# Substitutions in a minibinder against holo-[acyl-carrier-protein] synthase

The target was holo-[acyl-carrier-protein] synthase from the Terrabacteria group.

Target sequence: MNIGIDIVENKRLENSNIKFIEKILTKKEIEIMNKKVGRQKLEFLSGRFAAKEAIKKCLDINIDFNEIEILYDLNSKPTTFYKNYKFSISISHEKNYTVAVALLLK

Starting binder sequence: NDDDEADLSGFSEADLAAYNAGVKAALKVMQDGVREQYGISEDDNELFAENSPLYKMLKKMARKLAKQDVRLVKAGKSSFDKFFQ

Predicted complex (target, then binder):
């Protein structure tokens, strides 16, 4: 079972500059995040960081975070775009931490 | 069971919140993965009944994963810490 987990402290992603954000998020993800307000922006960035790191742990490879794109469809189902891999993903936001888990499907 | 709490010595209230969130997230992802692999309906939850051998196995795996990562975060060895190296 190829599974990865990541936990990130939300505070460490506060006040992230655009150069940092561009290392984590794709252009589409940045457009989505920019439509959010206040804490929702922090949760979006923290969620994507944790989820992409969980995916990297699943594959046991060193790839750039912005090579992975995570979008939610109209039914709130996450879709991961990185080559032909498929994942089951869960992201949970707590007060101080964001937790993500990714399971490689095949 | 409270044996897992003994293994969590040194966790603050915030660490426990992260741990519990991690267990829940991992368990959900593992159950979803089992359903997908075997074509099991989302309405059919008897396979994951709390006393089932499968549920107990997945819960144990979820706890191990969450505990390991909380420990890395506490030690300053999280993925975020490594990202800036």
């Amino acid at each position: 079972m190829n599974i990865g987990i990541d936990i990130v402290e939300n505070k460490r992603l506060e006040n992230s500059n655009i150069k940092f954000i561009e290392k984590i998020l794709t252009k589409k993800e940045i457009e989505i995040m920019n439509k959010k307000v206040g804490r929702q922006k922090l949760e979006f960035l923290s969620g994507r960081f944790a989820a992409k790191e969980a995916i990297k742990k699943c594959l046991d490879i060193n790839i750039d975070f912005n090579e992975i794109e995570i979008l939610y469809d109209l039914n709130s189902k996450p879709t991961t775009f990185y080559k032909n891999y498929k994942f089951s993903i869960s992201i949970s936001h707590e007060k101080n931490y964001t937790v993500a888990v990714a399971l490689l499907l095949k | 069971n409270d044996d897992d709490e003994a293994d969590l010595s040194g966790f603050s209230e915030a660490d426990l919140a992260a741990y519990n969130a991690g267990v829940k997230a991992a368990l959900k992802v593992m159950q979803d993965g089992v359903r997908e692999q075997y074509g099991i309906s989302e309405d059919d939850n008897e396979l994951f009944a709390e006393n089932s051998p499968l549920y107990k196995m997945l819960k144990k795996m979820a706890r191990k994963l969450a505990k390991q990562d909380v420990r890395l975060v506490k030690a300053g060895k999280s993925s975020f810490d490594k990202f800036f190296q």

All structures and effects described here were computed, and none was measured experimentally.

## Design 1: A26->L

Binder A26, in helix 2, lay against target strand residue V101. Replacing it with leucine gave a predicted loss, and the starting design remained the incumbent. The binder adopted a different pose, in which L26 only grazed target I3. The larger side chain probably did not fit where the helix met the strands.

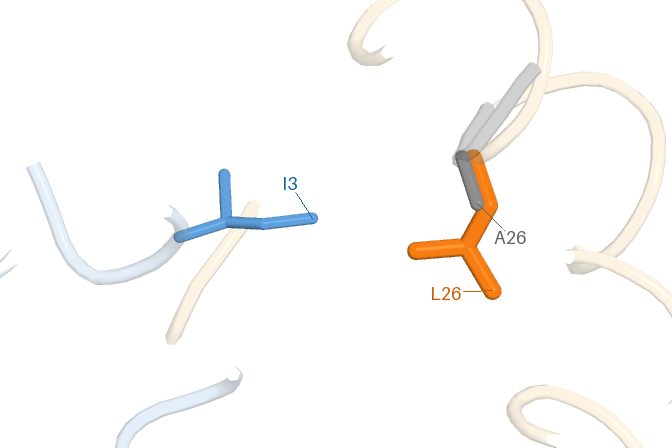
A26->L near target I3, with the old binder superimposed on the new pose, the old side chain in gray, the new one in orange and the target residue in blue. Each close-up shows one of several predicted models, with close polar atoms joined by dashes; the text counts only contacts that most of the models share.

## Design 2: A25->Y

The neighboring binder residue, A25, also rested on target V101 and was changed to tyrosine. The result was a predicted loss relative to the incumbent. The pose changed, and Y25 lay against target I3 instead, suggesting that the aromatic ring could be accommodated only by moving the binder.

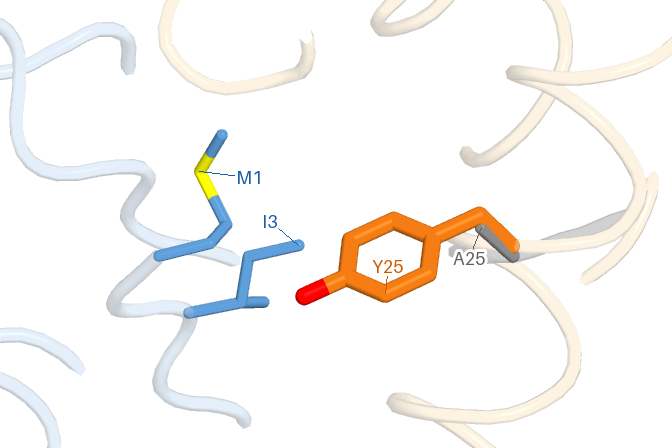
A25->Y with target M1 and I3, the old binder superimposed on the new pose.

## Design 3: A18->F

Phenylalanine replaced binder A18, a helix 2 residue in contact with target Y97. A predicted loss followed, and the substitution was dropped. The binder could not be placed reliably, so no contacts could be assigned to F18. Aromatic rings can stack favorably, but there may have been too little room for one beside the target tyrosine.

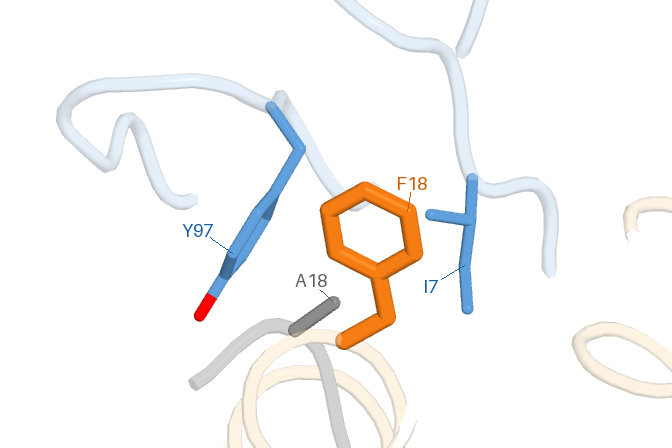
A18->F with target I7 and Y97.

## Design 4: A26->H

Binder A26, whose methyl group touched target V101, was changed to histidine. This produced a large predicted loss and left the binding mode uncertain. Histidine is both bulkier and more polar than alanine, and the cost of burying its ring nitrogens against a nonpolar surface may have added to the crowding inferred for leucine.

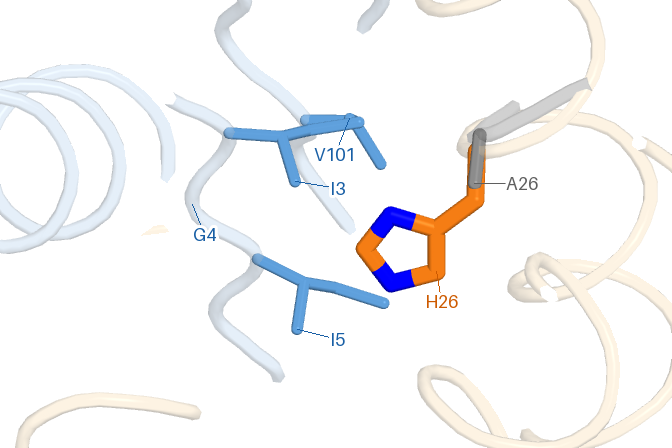
A26->H superimposed on the earlier pose, with target I3, G4, I5 and V101.

## Design 5: V73->A and F83->L

Two binder side chains were made smaller together. V73, in helix 3, had contacted target I7, while F83, in helix 4, had sat among target F20, K23, I24, F49 and F65. The pair caused a large predicted loss, with no dependable pose. Reduced hydrophobic packing was a plausible cause, but this design could not separate the two substitutions.

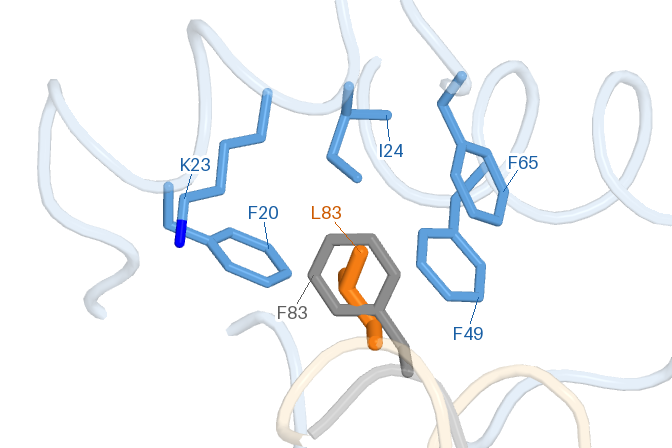
F83->L with target F20, K23, I24, F49 and F65.

## Design 6: G22->N

Asparagine was introduced at binder G22, where helix 2 made only glancing contact with target I5, V99 and V101. The predicted loss was large, and the binder's position became uncertain. The absence of a side chain probably let the helix approach the strands closely, whereas asparagine would have pushed a polar amide into a tight, nonpolar space.

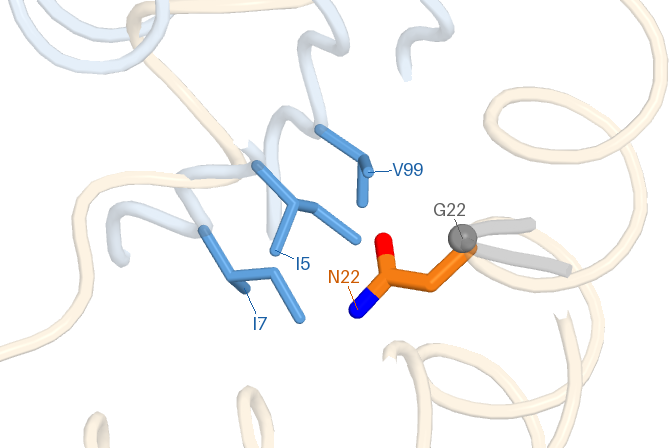
G22->N superimposed on the earlier pose, with target I5, I7 and V99.

## Design 7: A25->F and K28->H

Binder A25, which lay on target V101, became phenylalanine, and binder K28, which just brushed target S90, became histidine. Together they gave a predicted loss, and neither was kept. No reliable complex emerged. Crowding at position 25 would agree with the tyrosine result, although a contribution from H28 could not be excluded.

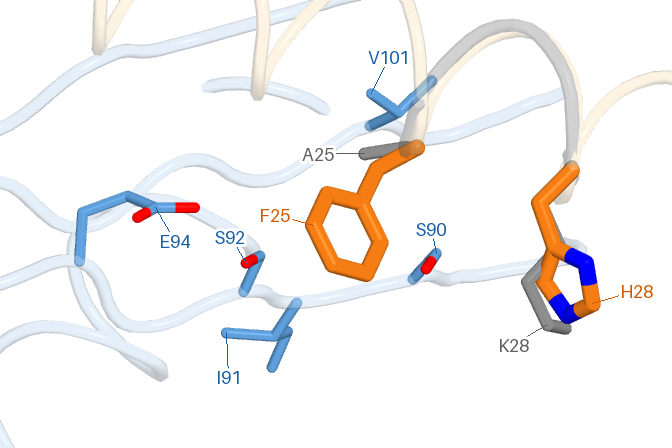
A25->F and K28->H with target S90, I91, S92, E94 and V101.

## Design 8: D81->A

Binder D81, in helix 4, formed a salt bridge with target R12. Truncating it to alanine led to a large predicted loss, and the complex could not be modelled with confidence. Alanine cannot pair with arginine, so the result suggested that this charge pair helped to hold helix 4 in place.

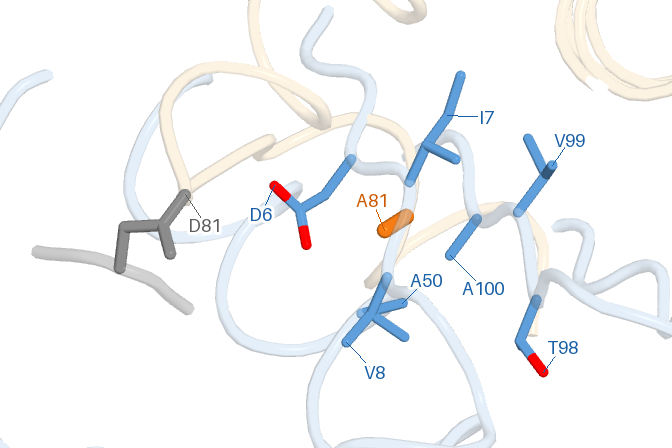
D81->A superimposed on the earlier pose, with target residues including D6, I7, V8 and A50.

## Design 9: A26->I

Isoleucine took the place of binder A26, next to target V101. The design showed a predicted loss and had no well-defined pose, so the starting sequence was still the incumbent. Leucine, histidine and isoleucine had all fared worse than alanine here, pointing to size as the likely shared problem.

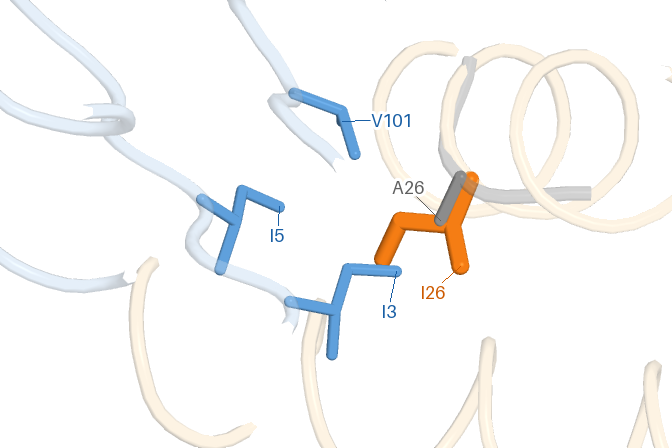
A26->I with target I3, I5 and V101.

## Design 10: L65->T and D69->E

Both substitutions lay in binder helix 3, where L65 had touched target I3 and I5. Binder D69 had contacted target I5 and I7, hydrogen-bonded to the I7 backbone and formed a salt bridge with K57, while lying near the like-charged D6. The combination yielded a large predicted gain and became the incumbent.

T65 touched only target I5. E69 lost the backbone hydrogen bond but kept the other interactions and added packing against target D6, whose negative charge remained close. In helix 2, binder A18 now reached target I7, and binder D32 lay against target S88 and hydrogen-bonded to it. The longer glutamate may have preserved the salt bridge while letting the binder settle more favorably, but this design alone could not assign the gain to either substitution.

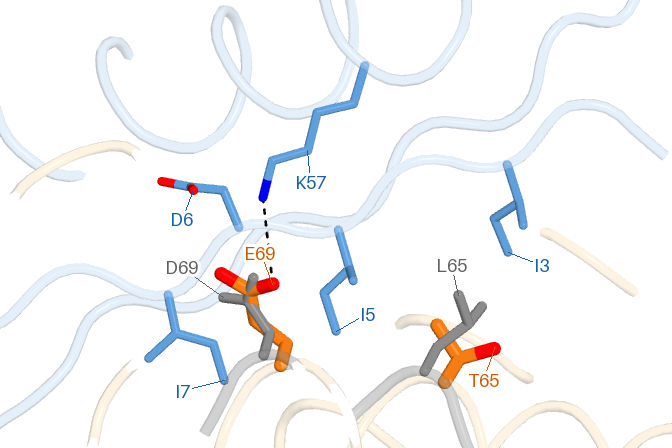
D69->E and L65->T with target I3, I5, D6, I7 and K57.

## Design 11: F84->L

Binder F84, in helix 4, leaned on target F20 and was replaced by leucine. This brought a predicted gain and was carried forward. L84 kept the contact with target F20, which binder F80 now touched as well. The smaller side chain may have allowed helix 4 to fit more closely around that ring.

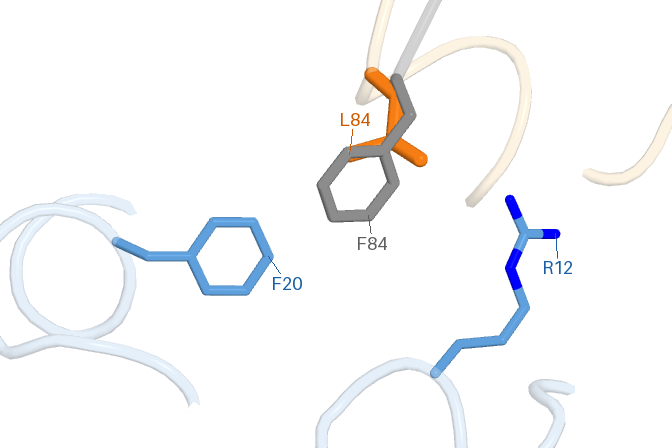
F84->L with target R12 and F20.

## Design 12: M30->F

Binder M30, in helix 2, contacted target M1 and I3. Exchanging it for phenylalanine resulted in a large predicted loss against the incumbent. F30 touched the same two residues, so the contacts did not explain the difference. A rigid ring may have suited this site less well than flexible methionine.

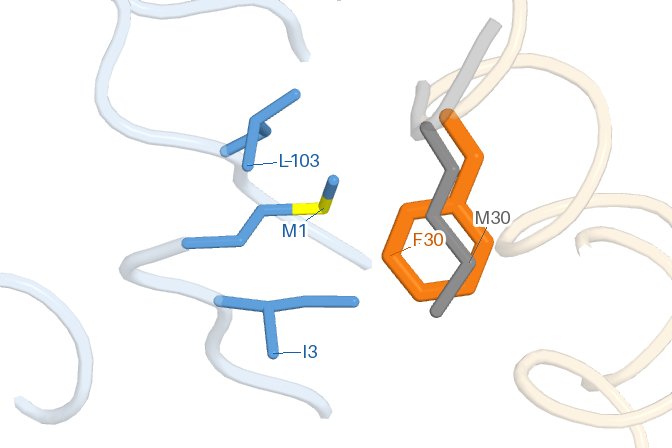
M30->F with target M1, I3 and L103.

## Design 13: V29->W

Tryptophan replaced binder V29, a helix 2 residue surrounded by target I3, S88, I89, S90, V101 and L103. The outcome was a large predicted loss, without a trustworthy pose. Valine appeared to fill this site already, and the much larger indole probably held the helix away from the strands.

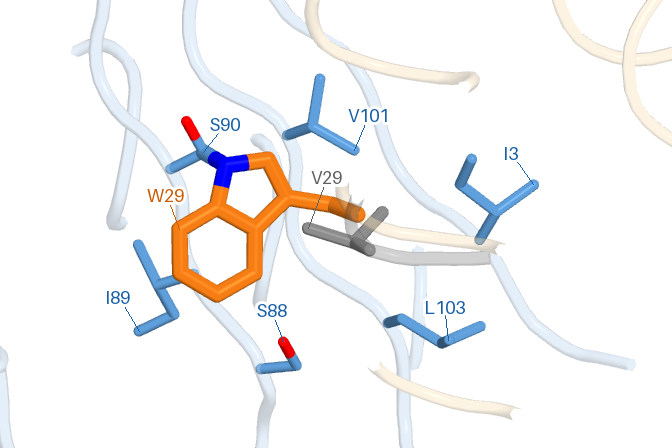
V29->W with target I3, S88, I89, S90, V101 and L103.

## Design 14: A25->R

Binder A25, still resting on target V101 in the incumbent, was changed to arginine. A large predicted loss ensued, and the binder had no reliable placement. As with tyrosine and phenylalanine, bulk was the likely obstacle, perhaps compounded here by a charge facing a nonpolar residue.

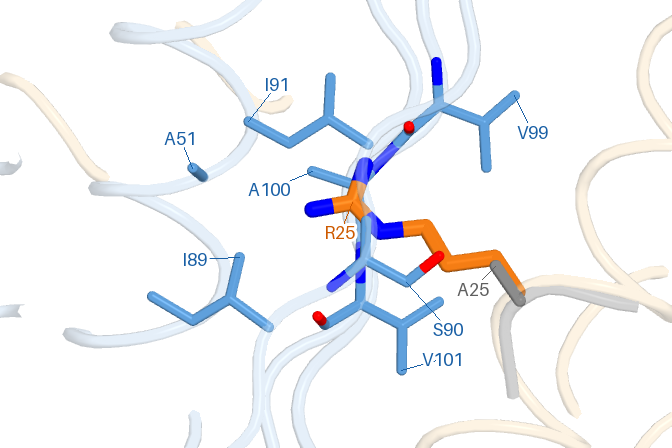
A25->R superimposed on the earlier pose, with target residues including S90, V99 and V101.

## Design 15: F83->L

Binder F83, which contacted target F20, K23, I24, F49 and F65, was changed to leucine, this time alone. The prediction was essentially unchanged, and the incumbent was retained. L83 reached only target F20 and F49, and binder S79 lost its hydrogen bond to target E53. The remaining hydrophobic contact was apparently sufficient. This implicated V73->A in the loss of design 5, although the two designs had different backgrounds.

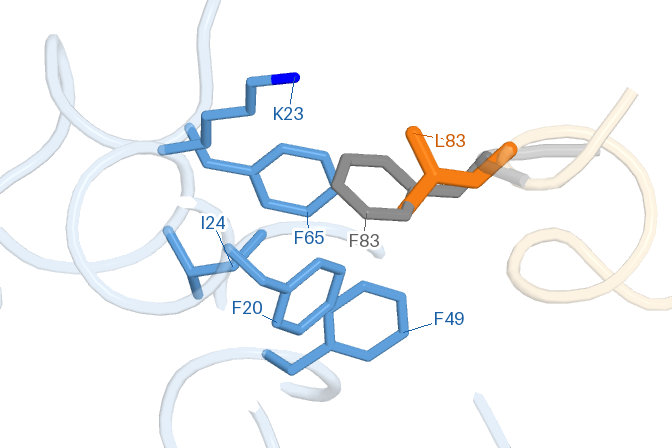
F83->L as a single substitution, with target F20, K23, I24, F49 and F65.

## Design 16: S79->H

In the incumbent, binder S79 of helix 4 lay against target E53 and hydrogen-bonded to target D6, E53 and K57. Histidine at this position gave a predicted loss and was not retained. H79 touched target E53 and K57 but hydrogen-bonded only to E53. The small serine hydroxyl probably fitted this charged cluster better than an imidazole ring.

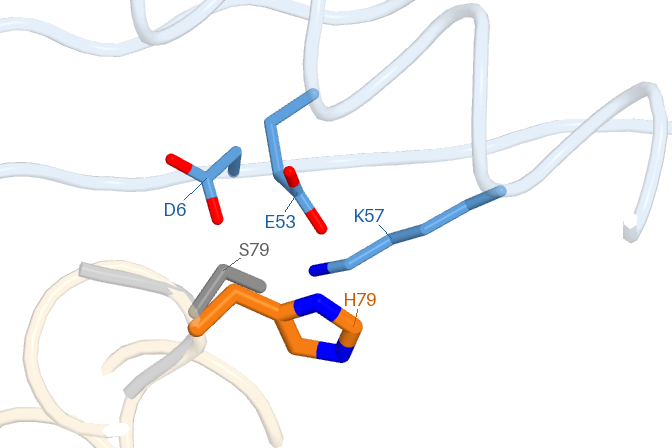
S79->H with target D6, E53 and K57.

## Design 17: T65->L

Binder T65, in contact with target I5, was returned to the original leucine. The reversion produced a predicted gain and became the incumbent. L65 regained target I3 while keeping I5, and its longer, nonpolar side chain probably matched these isoleucines better. Because leucine outperformed threonine here, the gain in design 10 most likely came from D69->E.

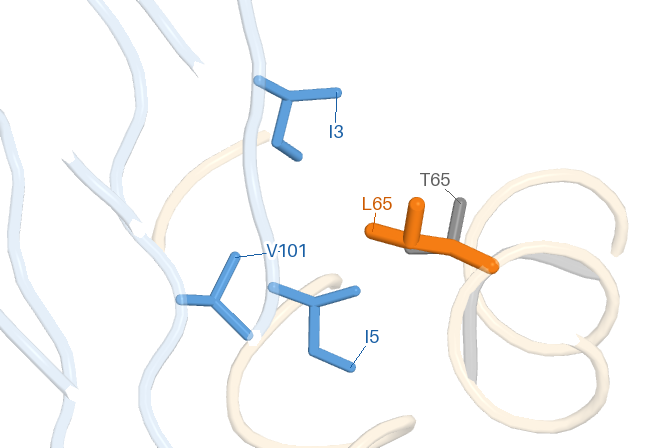
T65->L with target I3, I5 and V101.

## The resulting binder: D69->E and F84->L

Design 17 was the best overall. It differed from the starting binder only by D69->E and F84->L, and showed a large predicted gain over it with a confidently modelled interface.

Final binder sequence: NDDDEADLSGFSEADLAAYNAGVKAALKVMQDGVREQYGISEDDNELFAENSPLYKMLKKMARKLAKQEVRLVKAGKSSFDKFLQ

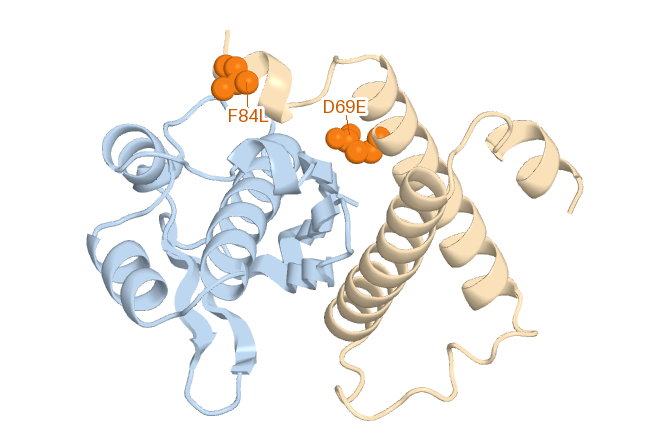
The whole final complex, with the target in pale blue, the binder in pale orange and the side chains from D69->E and F84->L as orange spheres.

## What the predictions favored for this target

Along binder helix 2, the predictions favored small residues facing the target strands: A18, G22, A25 and A26, followed by medium-sized V29 and flexible M30. Every design that enlarged one of these positions gave a predicted loss, even when the new side chain was hydrophobic. Further along, binder D32 hydrogen-bonded to target S88, and binder E36 and E42 formed salt bridges with target K106 and K77, respectively, although these positions were never varied.

In helix 3, the preferred residues were a nonpolar leucine at 65 against target I3 and I5, and a glutamate at 69 paired with target K57. Binder V73, against target I7 and Y97, was probably also worth keeping.

In helix 4, the predictions favored a small hydrogen-bonding serine at 79 and an acidic residue at 81 opposite target R12. Binder F80, F83 and L84 covered the hydrophobic patch around target F20 and F49, with leucine tolerated at 83 and preferred to phenylalanine at 84. The changes to avoid, on these predictions, were added bulk on the contact face of helix 2, a polar threonine at 65, a large ring at 79 and removal of the charge at 81.